# Tuning a minibinder against an N-acetyltransferase

Our target was an N-acetyltransferase, or possibly one domain of it. The binding site ran mostly across loops, with a few strand residues at one end, and mixed positively charged side chains with hydrophobic patches and exposed backbone.

Here is the target sequence: MSARIHPSAEVHTLAKIGEGSQVWHQAQIRERAELGDNCIVGKNVYVDFEVCIGNNCKLQNNVSIFHGARLEDGVFVGPHAVLLNDKLPRAINPDGTPKSAADWIVSGVTVGYGASIGGRAVILPGVTIGRWAMVGAGAVVTKDVPDNALVYGNPARVHGYVDSAGNRMDPG

And here is the starting design, a 64-residue minibinder: SEDEFFGEAAHERAEFDDLAAFFEAFYRNGNSLEEAQASFGDVLGEYPQAPEYFEQFAQRVQQQ

Here is the predicted structure of the unmutated complex.
């Protein structure tokens, strides 16, 4: 089954979207972004250019995924979460000239297989979120998250570990 | 039709259900009800199902 794209969504002609995926109202998917099969892209979601997203991912309403990001299969991203990519954001260079794409050092976020990111989470540039990790809603994630870790807060801290079903487990 | 496929009410319900399941998993992992609600309450509150859901959830928690 081909992808189903709402007429109000803006999907660039060079984007690739796998079979069975759904792209909802007013979502924007930039050039050369790749999304796998059976993804759900919610309303007003932004997927930046060249972002790679695997199969069976859910990006809920108003999520922003910026350039450099890579999401493995089965990733859940709750509404209003943002995956950032610029460790040194400035509108201008030190000499006052406008900062351009040539001046930009991209530090993309990587999200491992089966991880869940709660709504309104902020994932700082360059962070790796481990497989099956669970990031609580509203978390500000400043450091890599281990596989299966449960993290939350601002800054996010590890509060335990969960199995693939999301149930508490001992770390080892 | 596209209107039938892209029904907004059904979409919002599906998003809410997934988030509520996440919220309950978060709560079951030993976090306090206050922490779970502070973390997820505003986000879930954007959905029309939230008022009834939280009322019922609070009743379930009180009975435990």
């Amino acid at each position: 089954m081909s992808a189903r794209i709402h007429p109000s969504a803006e999907v660039h002609t060079l984007a690739k979207i796998g079979e069975g995926s759904q792209v909802w109202h007013q979502a924007q998917i930039r050039e050369r972004a790749e999304l796998g099969d059976n993804c759900i892209v919610g309303k007003n979601v932004y997927v930046d250019f060249e972002v790679c997203i695997g199969n069976n991912c859910k990006l809920q309403n108003n999520v922003s995924i910026f350039h450099g990001a890579r999401l493995e299969d089965g990733v859940f991203v709750g509404p209003h979460a943002v995956l950032l990519n610029d460790k040194l954001p400035r509108a201008i260079n030190p000499d006052g000239t406008p900062k351009s794409a040539a001046d930009w050092i991209v530090s993309g976020v990587t999200v491992g297989y089966g991880a869940s990111i709660g709504g309104r989470a902020v994932i700082l540039p360059g962070v790796t979120i481990g497989r099956w990790a669970m990031v609580g809603a509203g978390a500000v994630v400043t450091k890599d998250v281990p596989d299966n870790a449960l993290v939350y807060g601002n800054p996010a801290r590890v509060h335990g570990y969960v199995d693939s079903a999301g149930n508490r487990m001992d770390p080892g | 039709s596209e209107d039938e496929f892209f029904g907004e009410a059904a979409h919002e319900r599906a998003e809410f259900d997934d988030l509520a399941a996440f919220f309950e998993a978060f709560y079951r992992n030993g976090n306090s009800l206050e922490e779970a609600q502070a973390s997820f309450g505003d986000v879930l509150g954007e959905y029309p199902q939230a008022p009834e859901y939280f009322e019922q959830f609070a009743q379930r928690v009180q009975q435990q």

The binder met this site with its opening loop, two helices and the loop between them. Each round tested one script-chosen mutation on the running best. All the structures and changes in binding came from computation, and none was measured.

## 1. F26T

We began with F26T, which was predicted to bind worse. In the binder's first helix, Phe26 had rested against the target's Gly136, Leu150 and Tyr152. With threonine, the binder could not be placed reliably. A short, polar side chain probably could not cover that largely hydrophobic patch, and the starting design stayed.

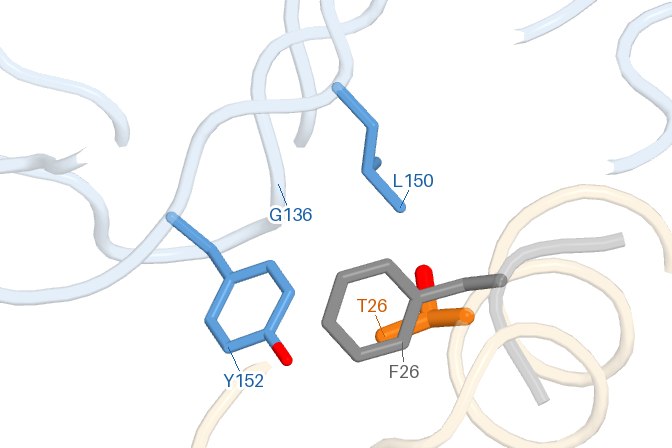
F26T is shown with the old side chain in gray, the new one in orange, and target residues Gly136, Leu150 and Tyr152 in blue. The close-ups each come from a single predicted structure, whose polar contacts are dashed; the text follows the consensus of the predictions, so the two can differ.

## 2. F22M

F22M, one helical turn earlier, was predicted to bind better and became the running best. The binder's Phe22 had touched the target's Phe76, Ser116, Ile117, Gly118 and Met134, and methionine touched the same residues. So the contacts alone did not explain the gain, although a flexible chain may have fitted this surface more comfortably than a rigid ring.

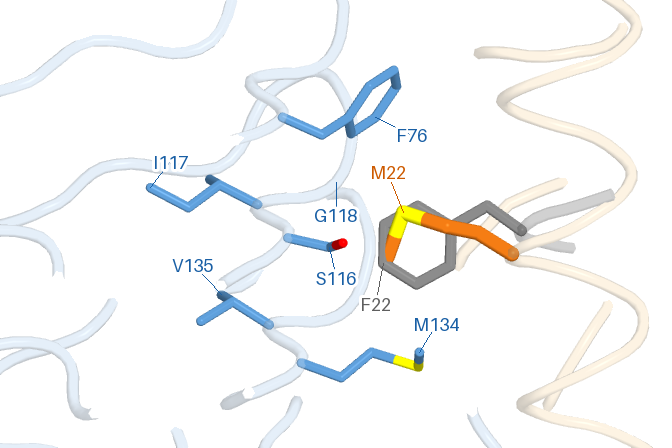
F22M is shown among target residues Phe76, Ser116, Ile117, Gly118, Met134 and Val135.

## 3. H11S

With H11S, predicted affinity was far lower. His11, in the binder's first helix, had done two jobs, lying against the target's Trp24 and Lys43 and hydrogen bonding to its Asn61. The serine variant gave no trustworthy model of the complex. Serine can form hydrogen bonds, but it was probably too small to replace the ring's reach and packing.

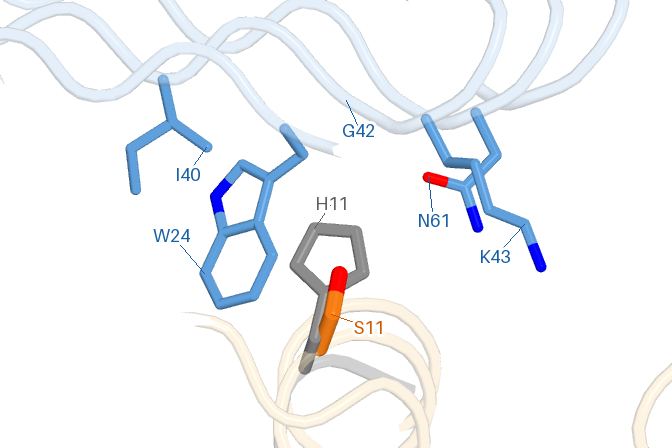
H11S appears with target residues including Trp24, Lys43 and Asn61.

## 4. D18S

D18S was predicted to be very harmful. From the first helix, the binder's Asp18 had formed a salt bridge with the target's Lys58 and leaned on its Phe76. Where the variant would sit was uncertain. The likeliest cost was the missing negative charge, since serine cannot form a salt bridge.

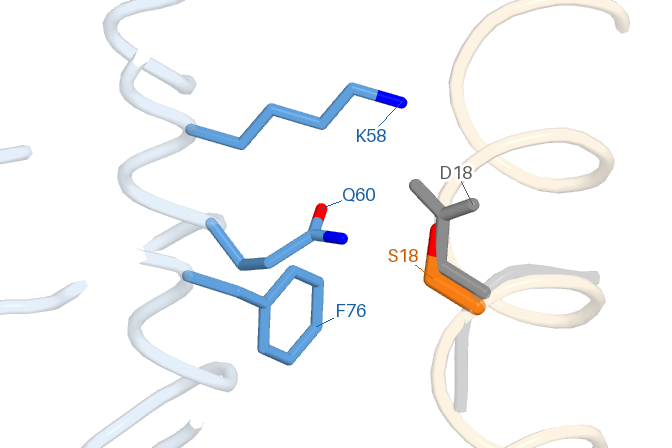
D18S is drawn beside the target's Lys58, Gln60 and Phe76.

## 5. F5L

Predicted binding was reduced by F5L, in the binder's opening loop. Phe5 had lain against the target's Arg4 and Gln22, whereas leucine found no lasting partner. The binder's Glu2 also lost its salt bridge to that arginine. Farther away, binder Glu46 gained a hydrogen bond to target His80, and binder Tyr47 met target Pro79, but these did not compensate. The flat ring may have helped hold the loop down.

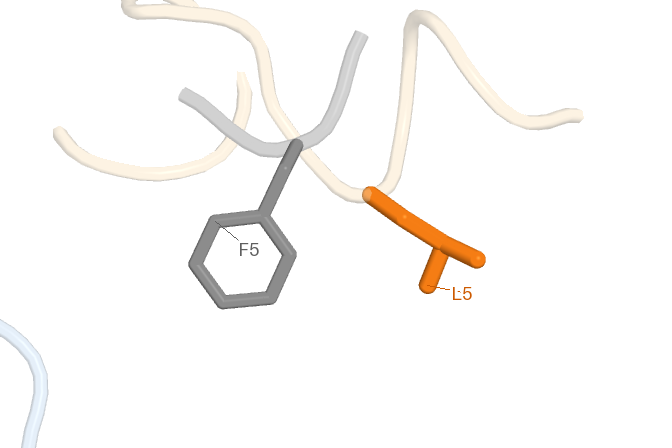
F5L is shown with the old binder laid onto the new pose and no target residue close enough to draw.

## 6. H11R

H11R was predicted to bind far worse. It removed the binder histidine that had engaged the target's Trp24, Lys43 and Asn61, and no convincing arrangement emerged. Arginine may have been too long, or repelled by that lysine. With both a smaller and a larger replacement faring badly, the site seemed to suit a compact, polar ring.

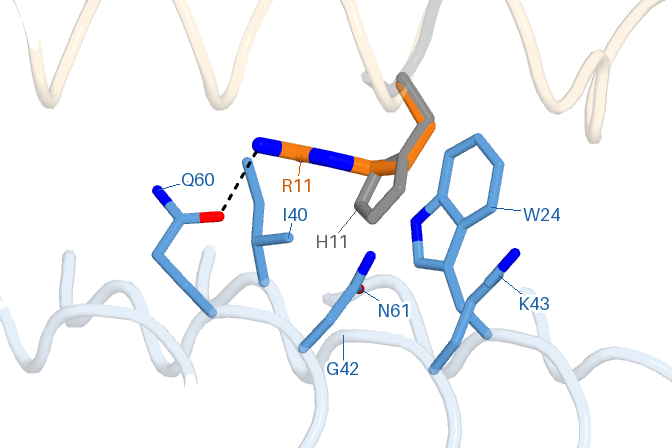
H11R is shown near target residues including Trp24, Lys43, Gln60 and Asn61.

## 7. Y47F

Y47F lowered predicted affinity. The binder's Tyr47, in the loop after the second helix, had only grazed the target's Gln60 and Pro79, and phenylalanine kept no consistent contact. Such faint contacts did not explain the loss, though the hydroxyl may have suited the polar surroundings.

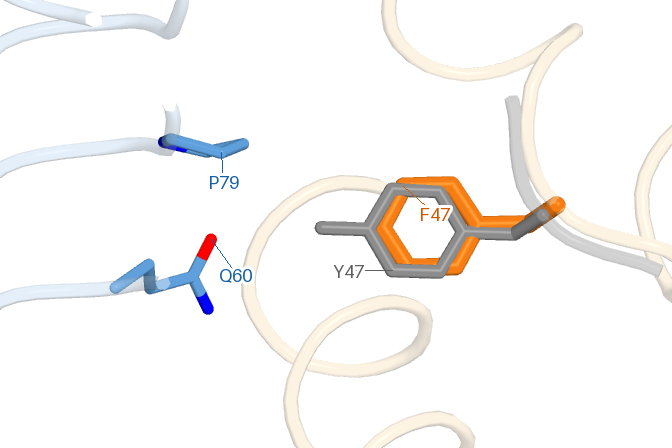
Y47F appears alongside the target's Gln60 and Pro79.

## 8. F40D

Predicted binding was sharply reduced with F40D. Phe40, in the binder's second helix, had covered the target's Gly136 and Ala137, while the aspartate variant could not be positioned with confidence. These small residues offered no positive charge, so burying a carboxylate against them was probably costly.

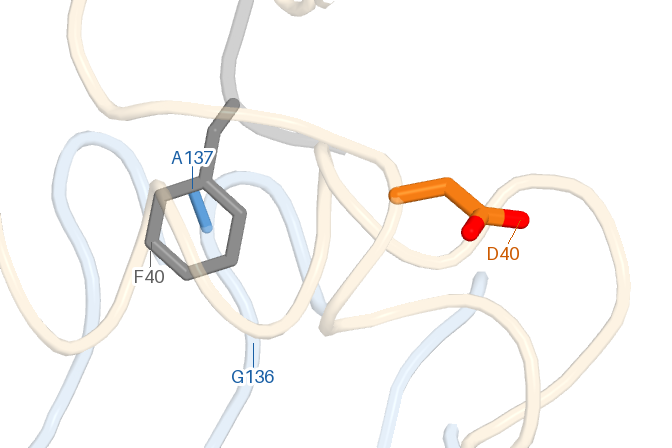
The F40D variant is laid onto the earlier design's pose, beside target Gly136 and Ala137.

## 9. N31H

N31H, in the loop between the helices, was predicted to be harmful. The binder's Asn31 had both touched and hydrogen bonded to the target's Tyr152. Histidine touched target Leu150 and Tyr152 without that bond, while binder Arg28 gained a hydrogen bond to the backbone of target Ala165. The bulkier polar ring may have fitted awkwardly despite the added contacts.

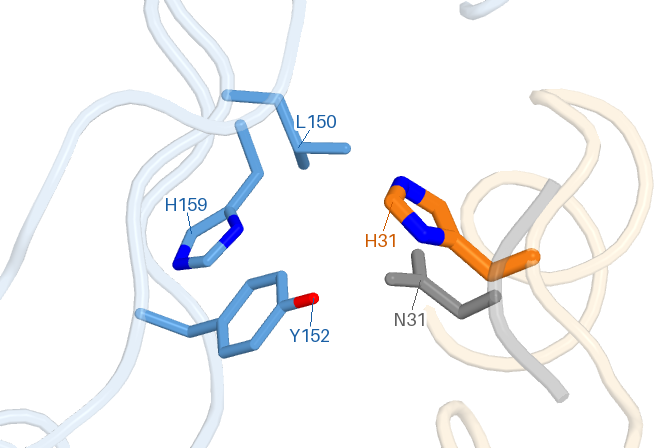
N31H is drawn with target residues Leu150, Tyr152 and His159.

## 10. E15R

E15R gave much lower predicted affinity. Glu15, in the binder's first helix, had nestled against the target's Gln60 and Asn61. Its backbone hydrogen bonded to the glutamine, and it also bonded to both the backbone and side chain of the asparagine. The arginine variant had no dependable placement. Reversing the charge and lengthening the side chain probably disrupted this network.

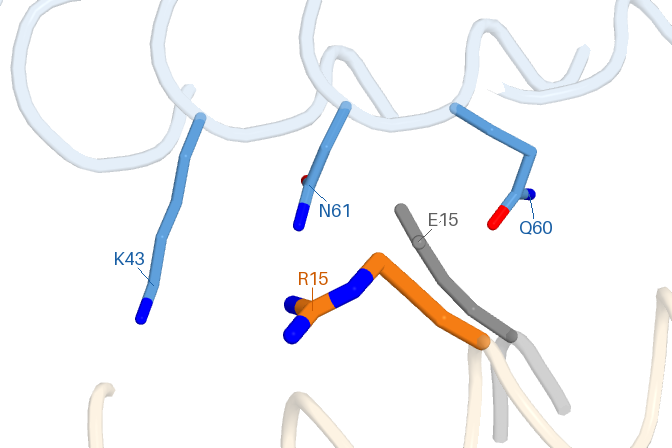
E15R is shown beside the target's Lys43, Gln60 and Asn61.

## 11. V43F

V43F was predicted to bind much worse. In the binder's second helix, Val43 had fitted against the target's Pro79, Gly119 and Arg120. Phenylalanine left the modelled complex uncertain. Both side chains are hydrophobic, so my reading is that the ring was too large for the space.

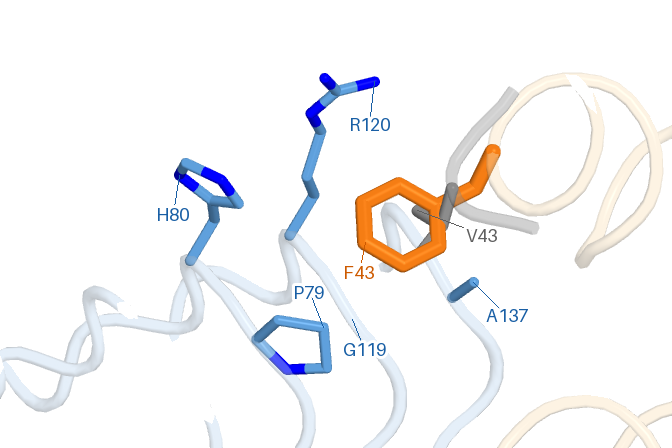
V43F appears among target residues Pro79, His80, Gly119, Arg120 and Ala137.

## 12. G7D

G7D was predicted to be helpful, and it joined F22M in the running best. Gly7, in the binder's opening loop, had only brushed the target's Trp24, and aspartate did no more, so direct contacts offered no explanation. Aspartate might have restrained the loop or complemented the site's positive charge.

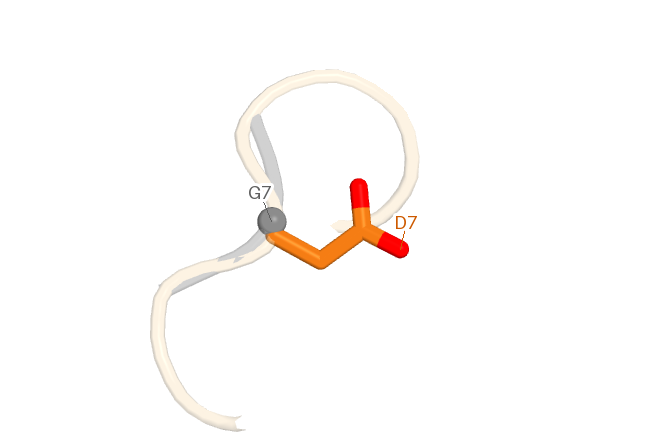
G7D is shown with no target residue near enough to be drawn.

## 13. M22Y

Predicted affinity was lower with M22Y. Tyrosine kept the binder methionine's contacts with target Ser116, Gly118 and Met134 and hydrogen bonded to the backbones of target Ser116 and Val135, but it gave up target Phe76 and Ile117. Elsewhere, the binder's Glu12 and Asn29 gained polar contacts, while its Ala25 and Phe26 lost touch with target Met134. As with phenylalanine, a rigid ring seemed to fit less well than methionine.

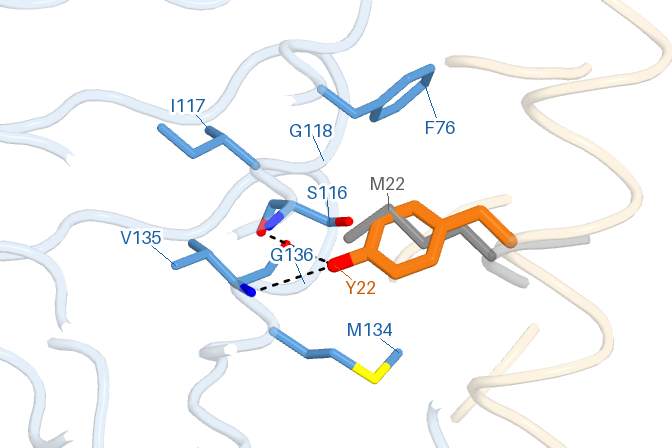
M22Y is drawn with target residues including Phe76, Ser116, Ile117, Met134 and Val135.

## 14. F40L

F40L was predicted to bind worse. The binder's Phe40 had spanned target Gly136 and Ala137, but leucine reached only the alanine. Binder Met22 also slipped away from target Phe76 and Ile117, although binder Glu2 picked up target Pro7. Together with the aspartate result, this suggested that position 40 needed breadth as well as hydrophobicity.

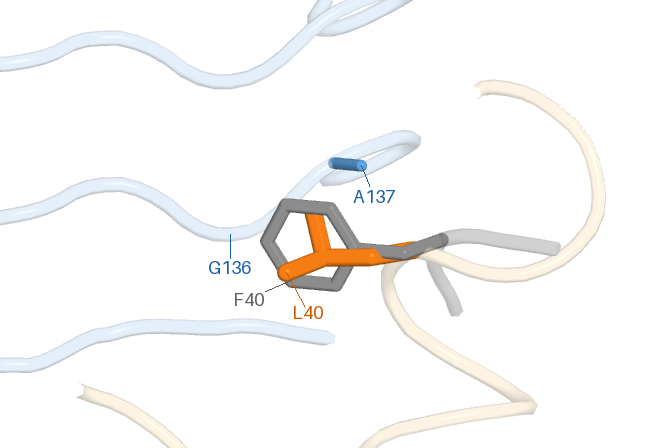
F40L is shown next to the target's Gly136 and Ala137.

## 15. E4D

Predicted binding was essentially unchanged by E4D, which was not carried forward. Neither glutamate nor aspartate at this position in the binder's opening loop made a persistent contact with the target. Shortening the side chain while keeping its charge presumably disturbed little.

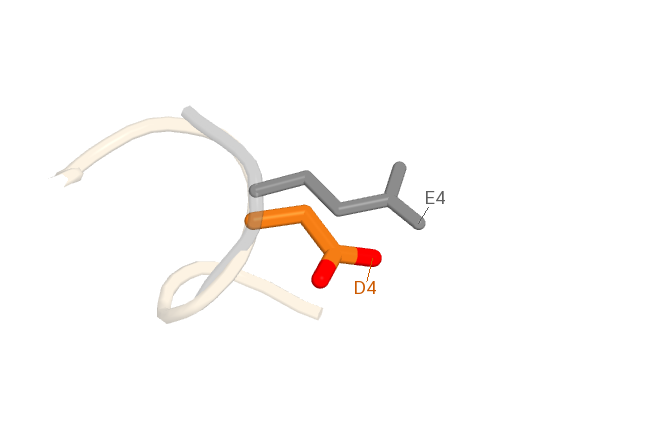
E4D appears without target residues, none being close enough to draw.

## 16. N31V

N31V greatly improved predicted binding and entered the running best. Valine gave up the binder asparagine's hydrogen bond to target Tyr152 but still pressed against the ring. Meanwhile, the binder's Glu35 gained both packing and a hydrogen bond with that tyrosine, and its Met22 reached target Val135. Unlike histidine, a compact nonpolar residue may have covered the ring while leaving room for a neighbor to supply the bond.

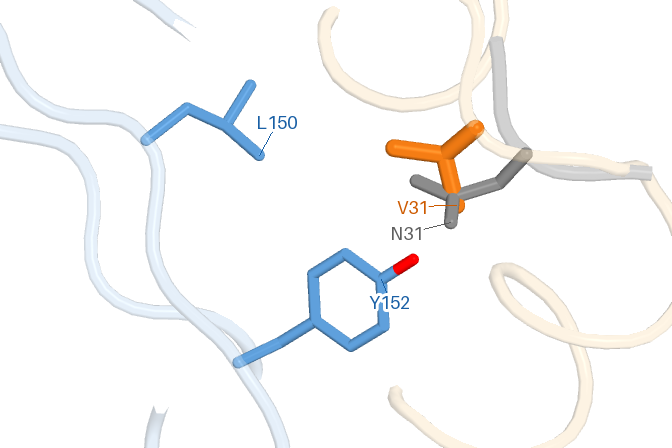
N31V is drawn beside target residues Leu150 and Tyr152.

## 17. S39Q

S39Q was predicted to be harmless but brought no clear gain, so serine stayed. In the binder's second helix, Ser39 had hydrogen bonded to the backbone of target Ala137. Glutamine instead lay against that alanine and target Tyr152. The binder's Glu12, Phe26 and Val43 gained contacts, but its Glu35 lost the hydrogen bond to the tyrosine and its Met22 left target Val135. The trades apparently balanced.

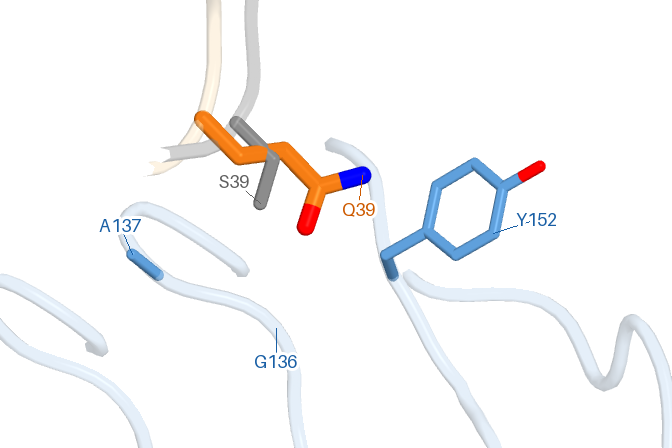
S39Q is shown with the target's Gly136, Ala137 and Tyr152.

## 18. F26V

With F26V, predicted affinity was far lower. By now the binder's Phe26 covered target Met134, Gly136, Leu150 and Tyr152, whereas valine only skimmed the methionine and leucine. Valine resembles threonine in shape but is nonpolar, so the two results together pointed to the loss of the large ring as the main problem.

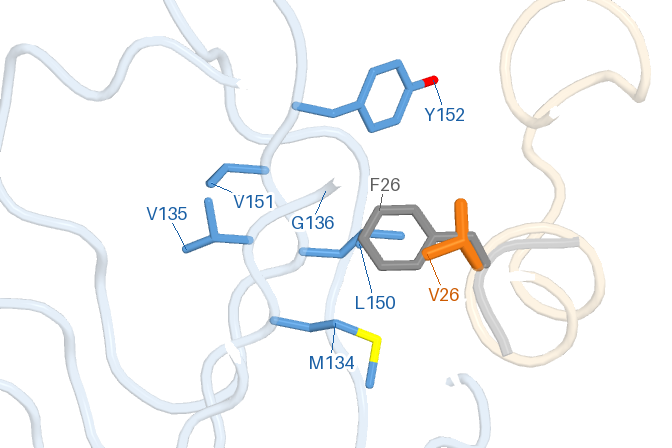
F26V appears among target residues including Met134, Gly136, Leu150 and Tyr152.

## 19. D42W

D42W was predicted to be harmful. Asp42, in the binder's second helix, had by this stage only a glancing contact with target Arg120. Tryptophan spread over target Pro79, His80, Gly119 and Arg120, and the binder's Phe26, Ser39 and Glu46 gained contacts too. However, binder Met22 lost target Ile117 and Val135, and binder Glu35 lost its hydrogen bond to target Tyr152. Those losses, or the missing charge near the arginine, may have outweighed the added surface.

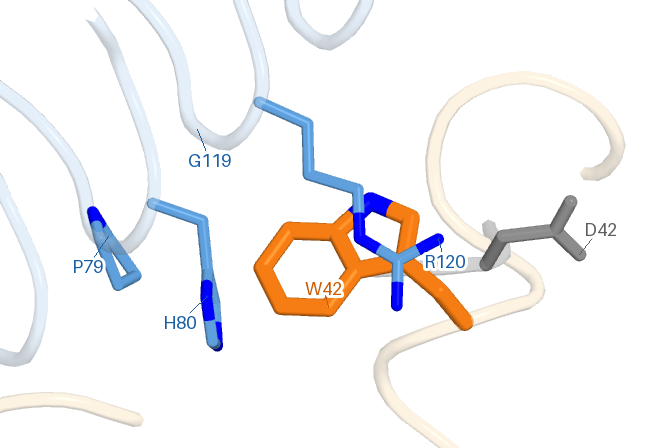
D42W is drawn with the target's Pro79, His80, Gly119 and Arg120.

## What this target wants from a binder

The best design carried G7D+F22M+N31V and was predicted to bind far better than the start, with a confidently modelled interface.

Here is its sequence: SEDEFFDEAAHERAEFDDLAAMFEAFYRNGVSLEEAQASFGDVLGEYPQAPEYFEQFAQRVQQQ

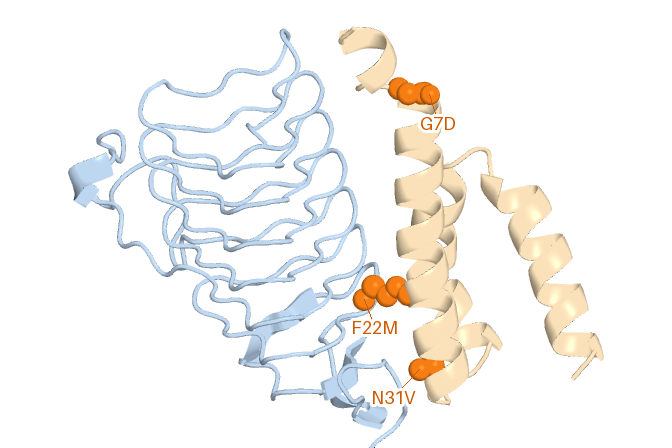
The whole final complex is shown with the target in pale blue, the binder in pale orange, and the side chains of G7D+F22M+N31V as orange spheres.

So what did the predictions favor? On the polar part of the site, they favored the binder's His11 against target Trp24 and Asn61, its Glu15 bonded to target Gln60 and Asn61, and its Asp18 paired with target Lys58. In the binder's opening loop, they preferred aromatic Phe5 and, for less obvious reasons, Asp7.

On the more hydrophobic part, they favored a flexible methionine at binder position 22, broad phenylalanine rings at 26 and 40, and compact valines at 31 and 43, with binder Glu35 hydrogen bonding to target Tyr152. They also favored keeping the binder's Asp42 and Tyr47, while its positions 4 and 39 tolerated the mutations tried.

Finally, the predictions argued against shrinking those phenylalanines, replacing the histidine, removing the negative charge at binder position 15 or 18, or putting rings at 22, 31, 42 or 43. Extra contacts alone did not ensure higher predicted affinity, so each mutation had to be judged across the whole interface.